Designing a nanobody against a CheW-like domain

The surface this nanobody covers belongs to a CheW-like domain-containing protein from Candidatus Firestonebacteria. It is built mostly from beta strands, with small contributions from a helix and nearby loops, and it mixes hydrophobic side chains with charged ones and exposed backbone. All the structures and outcomes here come from a prediction model, not from measurement, so real binding may differ.

Target sequence: MIQEKQFSLLLFSISGNKYFIDINFLLEIIPFQAITRLPGSSEKITGITNYRGQIIGVFDLPQILNITEDKDRKNRIIVVKNNKENFGFAVSRVFEVAYINKDDIKKSYGMFTFIASYKGEEIEVLNPAKISQEEK

Starting nanobody: EVQLVESGGGLVQPGGSLRLSCVGSGRNFVILAVGWYRQAPGQEPEFLARITLGGYADYADSVKGRFTISRDLAKSTVYLQMDYLKPEDTAVYYCNADSSSDDETAWGQGTQVTVSS

Structure prediction before any mutation:
């Protein structure tokens, strides 16, 4: 494998907000599909869905990020690789992969690993480990 | 726009092996699921194998155990290793990249595989 000096980040949107996630955490981006709600589960969990024969949890990213959800239709589920359990979250739109140099990032906190400068915007990069911690 | 180029086809004897390559271009190729299909003259295309961004692979029953799909994200390349080839594997092999199940797909030009003694 060629050593990269860049981050490979997937740009997506949810509720009108843009975010990045590092593609090294991803298993697949699939079309939106039915999510079965689990009564009594956390408000931060939308429910469960079937991914290639596995039941995975689908997290409610707006609830986790404490952002106002608008009526944007969810079109995709991003499936994330995780050592404990794979999981997903629904997003409004997937855009492109951006290749971001180390010089174009700065530290962030909480649900985000860092902030990346891209096309004149500052965009927060999600930390997948923090998303999965919310299931408890 | 994603573009795909297949290579590695050729003439091989029964029981032999070939390794096909699918080189993708375009900055979004790495996030696409990539599949291999084949088509013999007068037949419908047949799905063979598919690999996701994260390396999850699916196989058609007809090739399971003989074909192996893999990918190298850094080289923007997906491979199909074909072992124990049979005359019925003779076909034009195509790779395909799908941005989503309901979006338009990209196809390569195809590479001929001929298994004959």
């Amino acid at each position: 494998m060629i050593q990269e000096k860049q981050f490979s980040l997937l740009l997506f949107s949810i509720s009108g907000n843009k975010y990045f996630i590092d593609i090294n955490f991803l298993l697949e981006i699939i079309p939106f599909q039915a999510i079965t709600r689990l009564p009594g589960s956390s408000e931060k969990i939308t429910g469960i869905t079937n991914y290639r024969g596995q039941i995975i949890g689908v997290f409610d990213l707006p609830q986790i990020l404490n952002i106002t959800e608008d009526k944007d239709r969810k079109n995709r589920i991003i499936v994330v690789k995780n050592n404990k359990e794979n999981f997903g979250f629904a997003v409004s739109r997937v855009f492109e992969v951006a290749y971001i140099n180390k010089d174009d990032i700065k530290k962030s906190y909480g649900m985000f690993t860092f902030i990346a400068s891209y096309k004149g915007e500052e965009i927060e990069v999600l930390n997948p480990a923090k998303i999965s911690q919310e299931e408890k | 726009e994603v573009q795909l180029v297949e290579s590695g086809g050729g003439l091989v004897q029964p029981g032999g092996s070939l390794r096909l390559s699918c080189v993708g271009s375009g900055r979004n190729f790495v996030i696409l699921a990539v599949g291999w299909y084949r088509q013999a003259p007068g037949q419908e295309p047949e799905f063979l194998a598919r690999i996701t961004l994260g390396g999850y692979a699916d196989y058609a029953d007809s090739v399971k155990g003989r074909f192996t799909i893999s990918r190298d994200l850094a080289k923007s390349t997906v491979y199909l290793q074909m072992d124990y080839l049979k005359p019925e594997d003779t076909a034009v092999y195509y790779c395909n990249a799908d941005s989503s199940s309901d979006d338009e797909t990209a196809w390569g030009q195809g590479t001929q595989v001929t298994v004959s003694s």

Residues are numbered sequentially along each chain, not by an antibody scheme. In the starting nanobody's CDR1, R27 and N28 hydrogen bond to the backbone of target V97, while V30 lies against target I23 and I31 against target L10 and I29. In CDR2, T52 and G54 hydrogen bond to the backbone of target L27, L53 rests on target I23 and L26, and Y56 and D58 meet target R52. In CDR3, S101 sits against target P31. Each mutant is made from, and compared with, the best design so far, and every swap is in the nanobody.

The first mutant, D58Q in CDR2, is predicted to bind about as well as the start. The aspartate forms a salt bridge with target R52, whereas the neutral glutamine only grazes it. That charge pair seems to be worth little, as is common when water can compete for both partners. The design keeps D58.

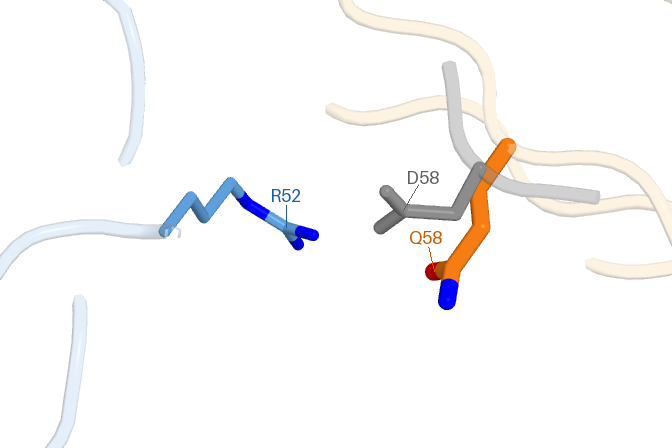
D58Q beside target R52, with the old side chain in gray, the new one in orange and the target in blue. The close-ups each come from a single predicted structure, whose polar contacts are dashed; the text counts only contacts that most of the models share.

R50F in CDR2, together with S100T in CDR3, gives a better predicted binder. Nanobody R50 only brushes target R52, but the phenylalanine lies against it, and the D58 salt bridge disappears. T100 keeps the serine's glancing contact with target R76 and just reaches P31. Replacing a positive charge next to an arginine with an aromatic ring is a plausible gain, though the two swaps cannot be separated here. Both are carried forward.

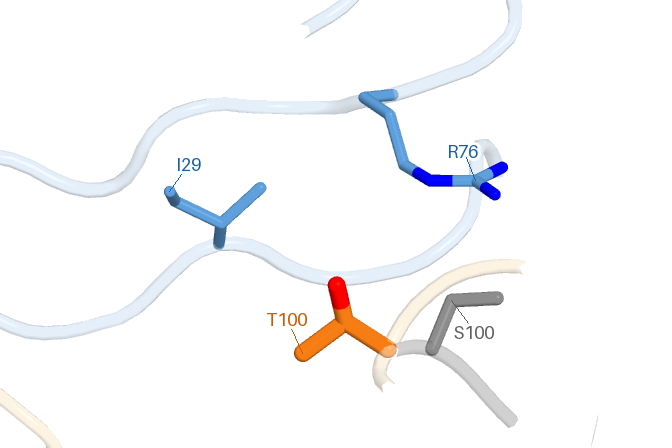
S100T with target I29 and R76.

With S101L in CDR3, the nanobody is predicted to bind more tightly. The serine by now only skims target R76, while the leucine settles against target V94, a natural hydrophobic partner. CDR1 responds too: the backbone of R27 gains a hydrogen bond to target Y99, and N28 and V30 recover their starting contacts with target V97 and I23. The benefit may therefore include better seating of the whole nanobody. L101 stays.

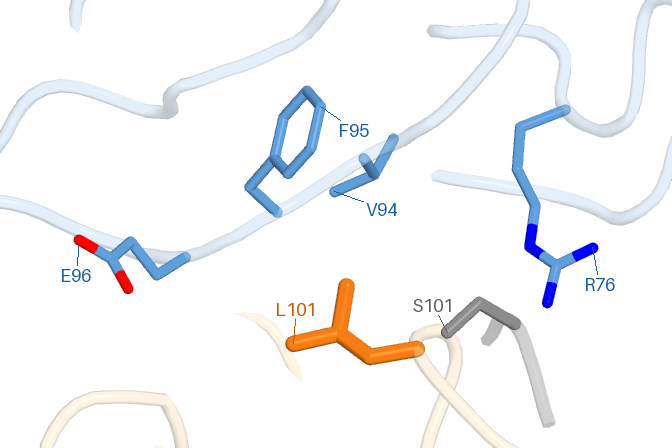
S101L with target R76, V94, F95 and E96, the old nanobody overlaid on the new pose.

T100I leaves predicted binding essentially unchanged. Both residues hydrogen bond to target R76 through their backbone, and the isoleucine also reaches target I29. That extra hydrophobic contact is apparently not enough in this setting, so the design keeps T100.

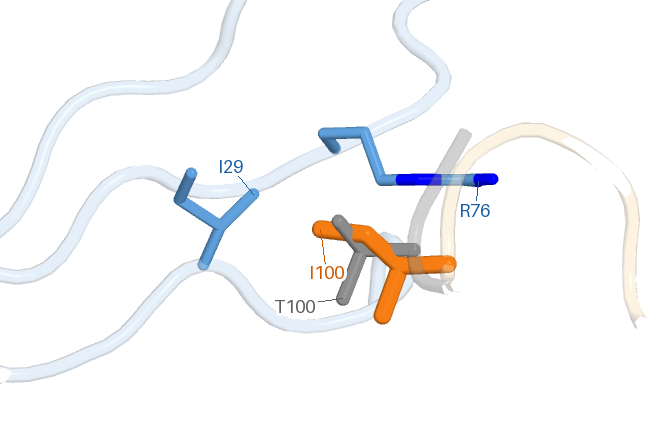
T100I with target I29 and R76.

The CDR2 mutant L53I is, by the model, about as likely to bind as the best design so far. Leucine rests on target I23 and L26, and isoleucine covers the same residues plus L27. This patch seems content with either branching pattern, and L53 remains.

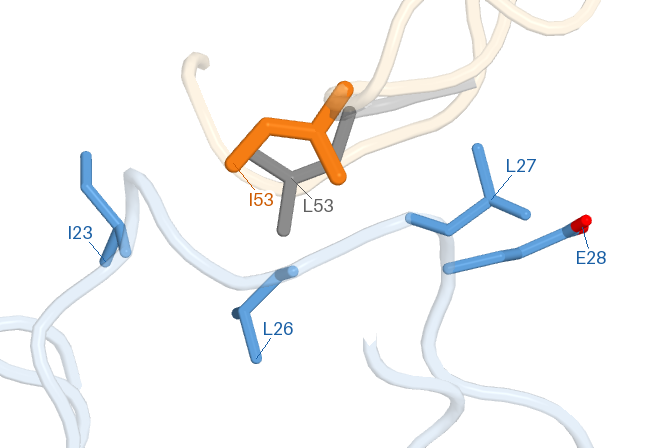
L53I among target I23, L26, L27 and E28.

A33S in CDR1 makes a better predicted binder. The alanine has no consistent contact with the target, while the serine just reaches target E28. A small hydroxyl may suit the neighborhood of a carboxylate, or it may influence how the loops sit, but so faint a contact does not settle the reason. The swap is kept.

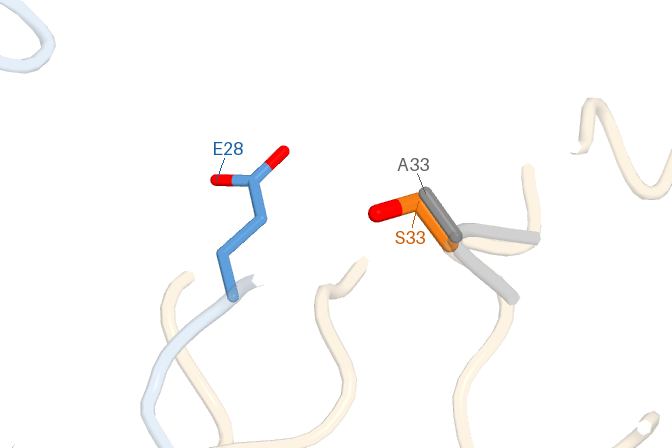
A33S near target E28.

For T100D, the prediction is neither tighter nor weaker binding. The aspartate loses the threonine's contact with target P31 but retains the backbone hydrogen bond to target R76. A negative charge near that arginine might offset the lost packing, although no salt bridge appears. T100 stays in place.

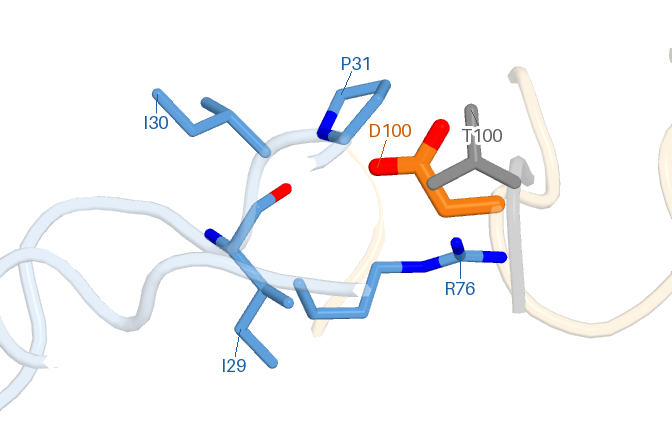
T100D with target I29, I30, P31 and R76.

T100I, now made in the design carrying S33, is predicted to bind more tightly. Where threonine leans on target P31, isoleucine spreads across target I29, I30, P31 and R76, still with the backbone hydrogen bond. Earlier, the same side chain reached only I29. The two backgrounds differ only by A33S, which suggests that S33 lets this larger hydrophobic group sit more snugly. I100 is carried forward.

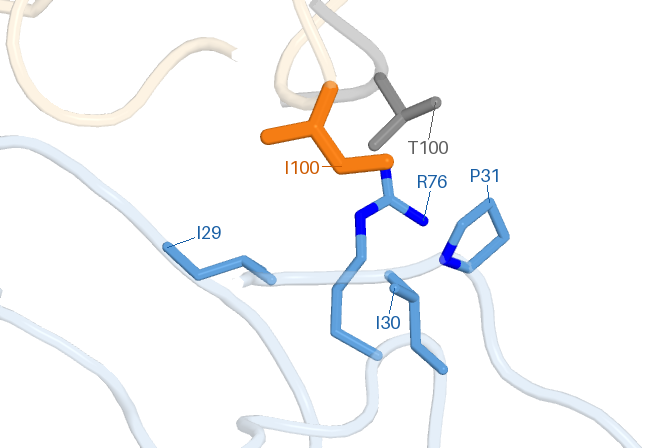
T100I with target I29, I30, P31 and R76.

Combining I31V in CDR1 with D102S in CDR3 yields a poorer predicted binder. The shorter valine keeps target I29 and V97 but trades L10 for I23. Position 102 makes no lasting contact as either residue. The cost could lie in the altered packing or in removing a negative charge from the loop, and the contacts do not say which. The pair is set aside.

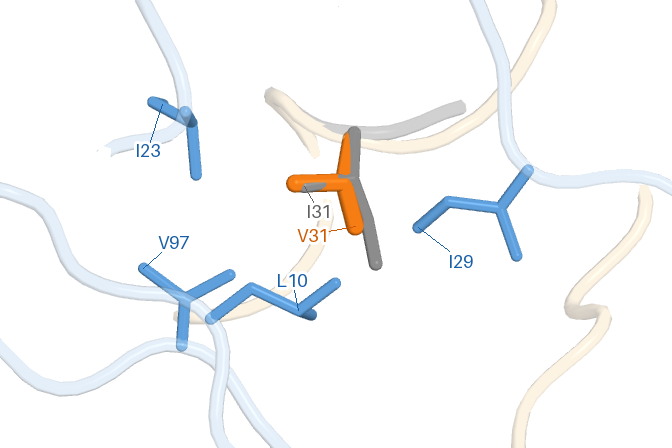
I31V among target L10, I23, I29 and V97.

G54V in CDR2 is far less likely to bind, by the model. The glycine makes a backbone-to-backbone hydrogen bond with target L27, and with valine there the model cannot place the nanobody reliably. Glycine allows close approach and backbone angles that other residues resist, so a branched side chain probably crowds the target or distorts the loop. G54 is retained.

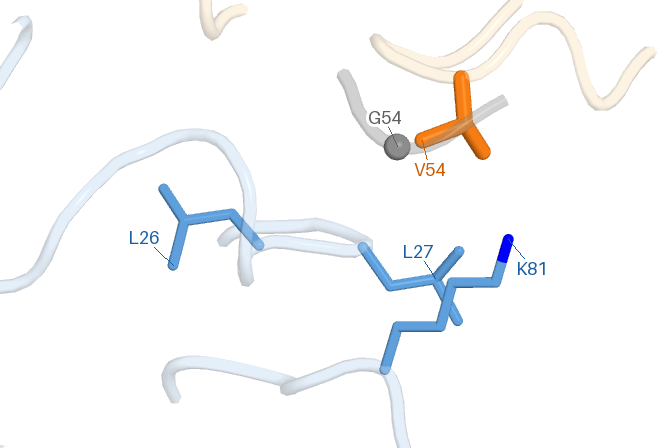
G54V with target L26, L27 and K81.

The mutant with I31V, D102S and T105D is predicted to bind more tightly. V31 again touches target I23, I29 and V97, and nanobody Y56 loses a contact with target L27. Since I31V and D102S without T105D do worse on the same background, T105D accounts for the turnaround. Yet this CDR3 position, like 102, has no regular contact before or after, so the contacts do not explain it. An effect on loop shape or the restored net charge is possible. All three swaps go forward.

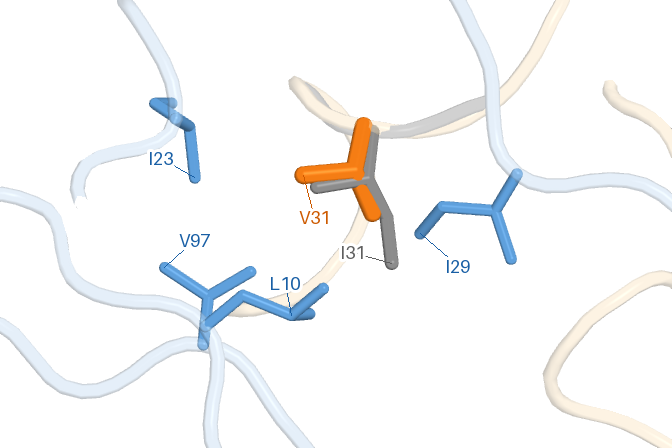
I31V, as part of the triple swap, with target L10, I23, I29 and V97.

D58T is predicted to bind more weakly. At this stage neither aspartate nor threonine engages the target consistently, so no lost contact explains the drop. The aspartate may help indirectly, through its charge or by supporting CDR2, and it is kept.

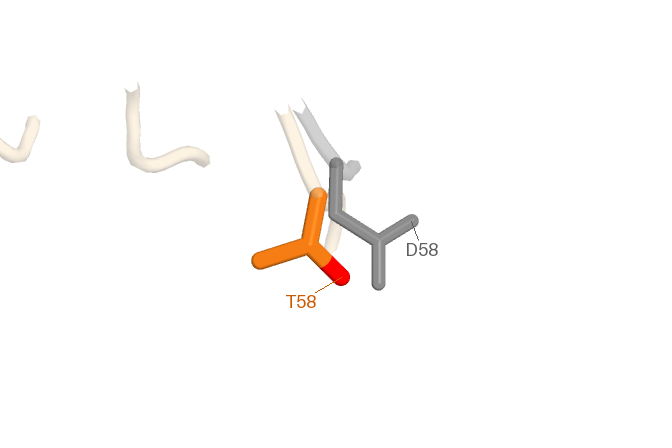
D58T, with no target residue close enough to show.

Making F50R and Y56N together in CDR2 gives a much poorer predicted binder. Both aromatic rings lie against target R52 beforehand. Afterwards N56 still touches it, R50 does not, and the D58 salt bridge returns. Nanobody T52 also loses its hydrogen bond to target L27, and L53 loses target I23. The salt bridge seems a poor substitute for the aromatic pair and a well-seated CDR2, though neither swap can be blamed alone. Both are dropped.

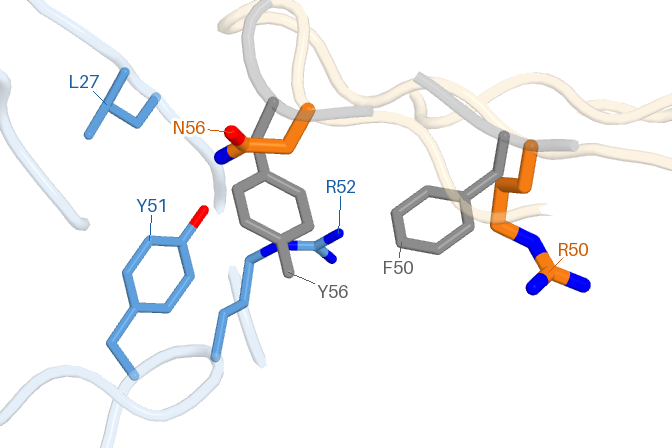
F50R and Y56N with target L27, Y51 and R52.

With V31I, Y56D and L101Y, one in each CDR, the model finds binding far less likely. I31 keeps target I29 and V97 but not I23. D56 leaves target R52 and only brushes L27 and Y51, while Y101 moves from target V94 to F95, lying against it and hydrogen bonding to its backbone. Nanobody S33 and L53 gain hydrogen bonds to target E28 and L27, but V30 loses target I23 and I100 loses target I30 and P31. The new hydrogen bonds apparently fail to repay the lost packing. No single swap is isolated, and none is kept.

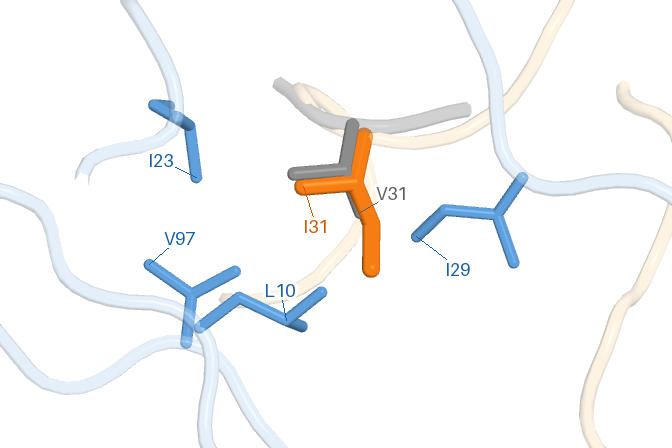
V31I with target L10, I23, I29 and V97.

Y56G on its own is predicted to bind much more weakly. Removing the ring ends this position's contact with target R52, and nanobody L53 comes away from target I23, although S33 gains a hydrogen bond to target E28. The tyrosine probably both covers the arginine and steadies CDR2, which a flexible glycine would do poorly. Y56 stays.

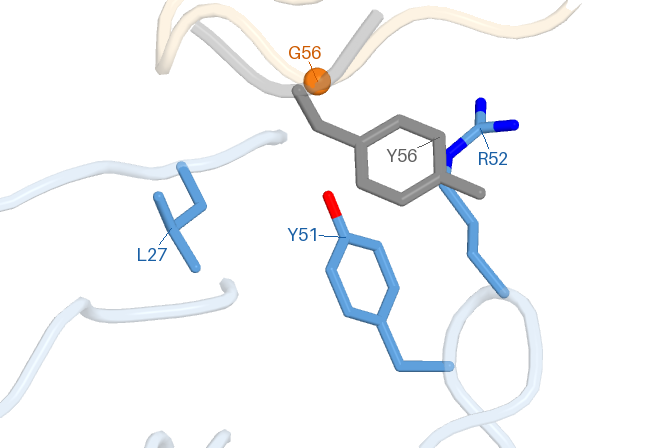
Y56G with target L27, Y51 and R52.

S33T makes a poorer predicted binder. The serine's faint contact with target E28 becomes a hydrogen bond with threonine, so the contacts alone would suggest the opposite result. The added methyl may fit badly, or the bond may not repay the cost of taking water away from the glutamate. The design keeps S33.

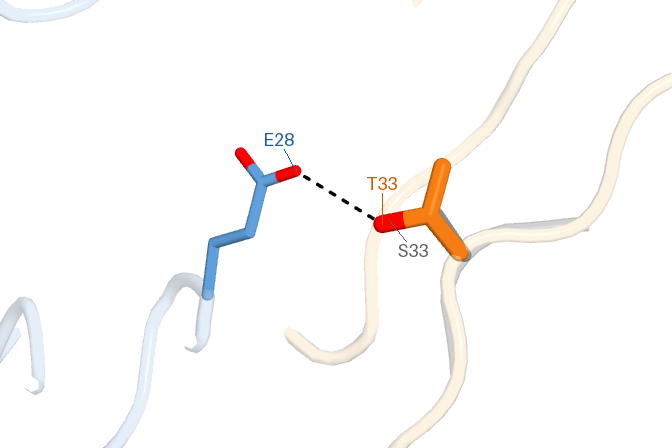
S33T beside target E28.

G54K leaves the nanobody far less likely to bind, by the model. In place of the pose in which the glycine's backbone bonds to target L27, no dependable complex emerges. Long, charged lysine fares like short, hydrophobic valine, which points to a need for glycine's size or backbone freedom. The swap is discarded.

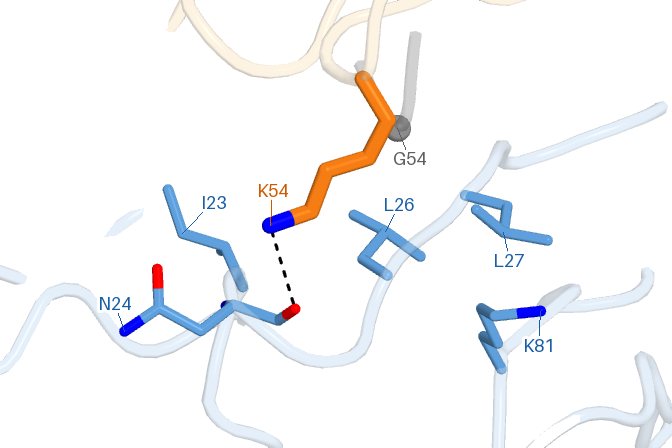
G54K with target I23, N24, L26, L27 and K81.

The best design overall is the one reached with I31V, D102S and T105D. Relative to the start it also carries A33S, R50F, S100I and S101L, and it is a far better predicted binder, with a confidently modelled interface.

Final nanobody: EVQLVESGGGLVQPGGSLRLSCVGSGRNFVVLSVGWYRQAPGQEPEFLAFITLGGYADYADSVKGRFTISRDLAKSTVYLQMDYLKPEDTAVYYCNADSILSDEDAWGQGTQVTVSS

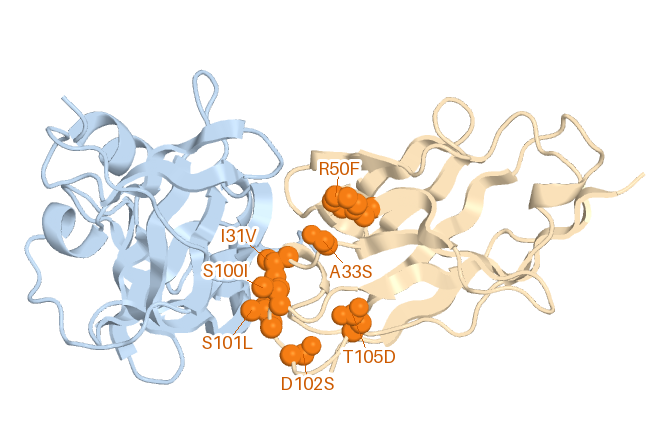
The whole final complex, with the target in pale blue, the nanobody in pale orange and the side chains that differ from the start as orange spheres.

For this target, the predictions favor hydrophobic coverage built around backbone hydrogen bonds. In CDR3, that means isoleucine at 100 across target I29, I30, P31 and R76, and leucine at 101 on target V94. In CDR2, they favor aromatic F50 and Y56 against target R52 over a salt bridge to it, leucine or isoleucine at 53 on target I23 and L26, and T52 and G54 bonded to the backbone of target L27. In CDR1, V30 and V31 cover the patch formed by target I23, I29 and V97, and serine at 33 does better than alanine or threonine. Nanobody R27 and N28, never varied, hold the target strand around V97. V31 and S102 are supported only in company with D105, and aspartate is preferred to threonine at 58.

The predictions argue most strongly against putting a side chain on nanobody G54 or stripping the ring from Y56. They also disfavor designs that gain polar contacts while giving up hydrophobic packing.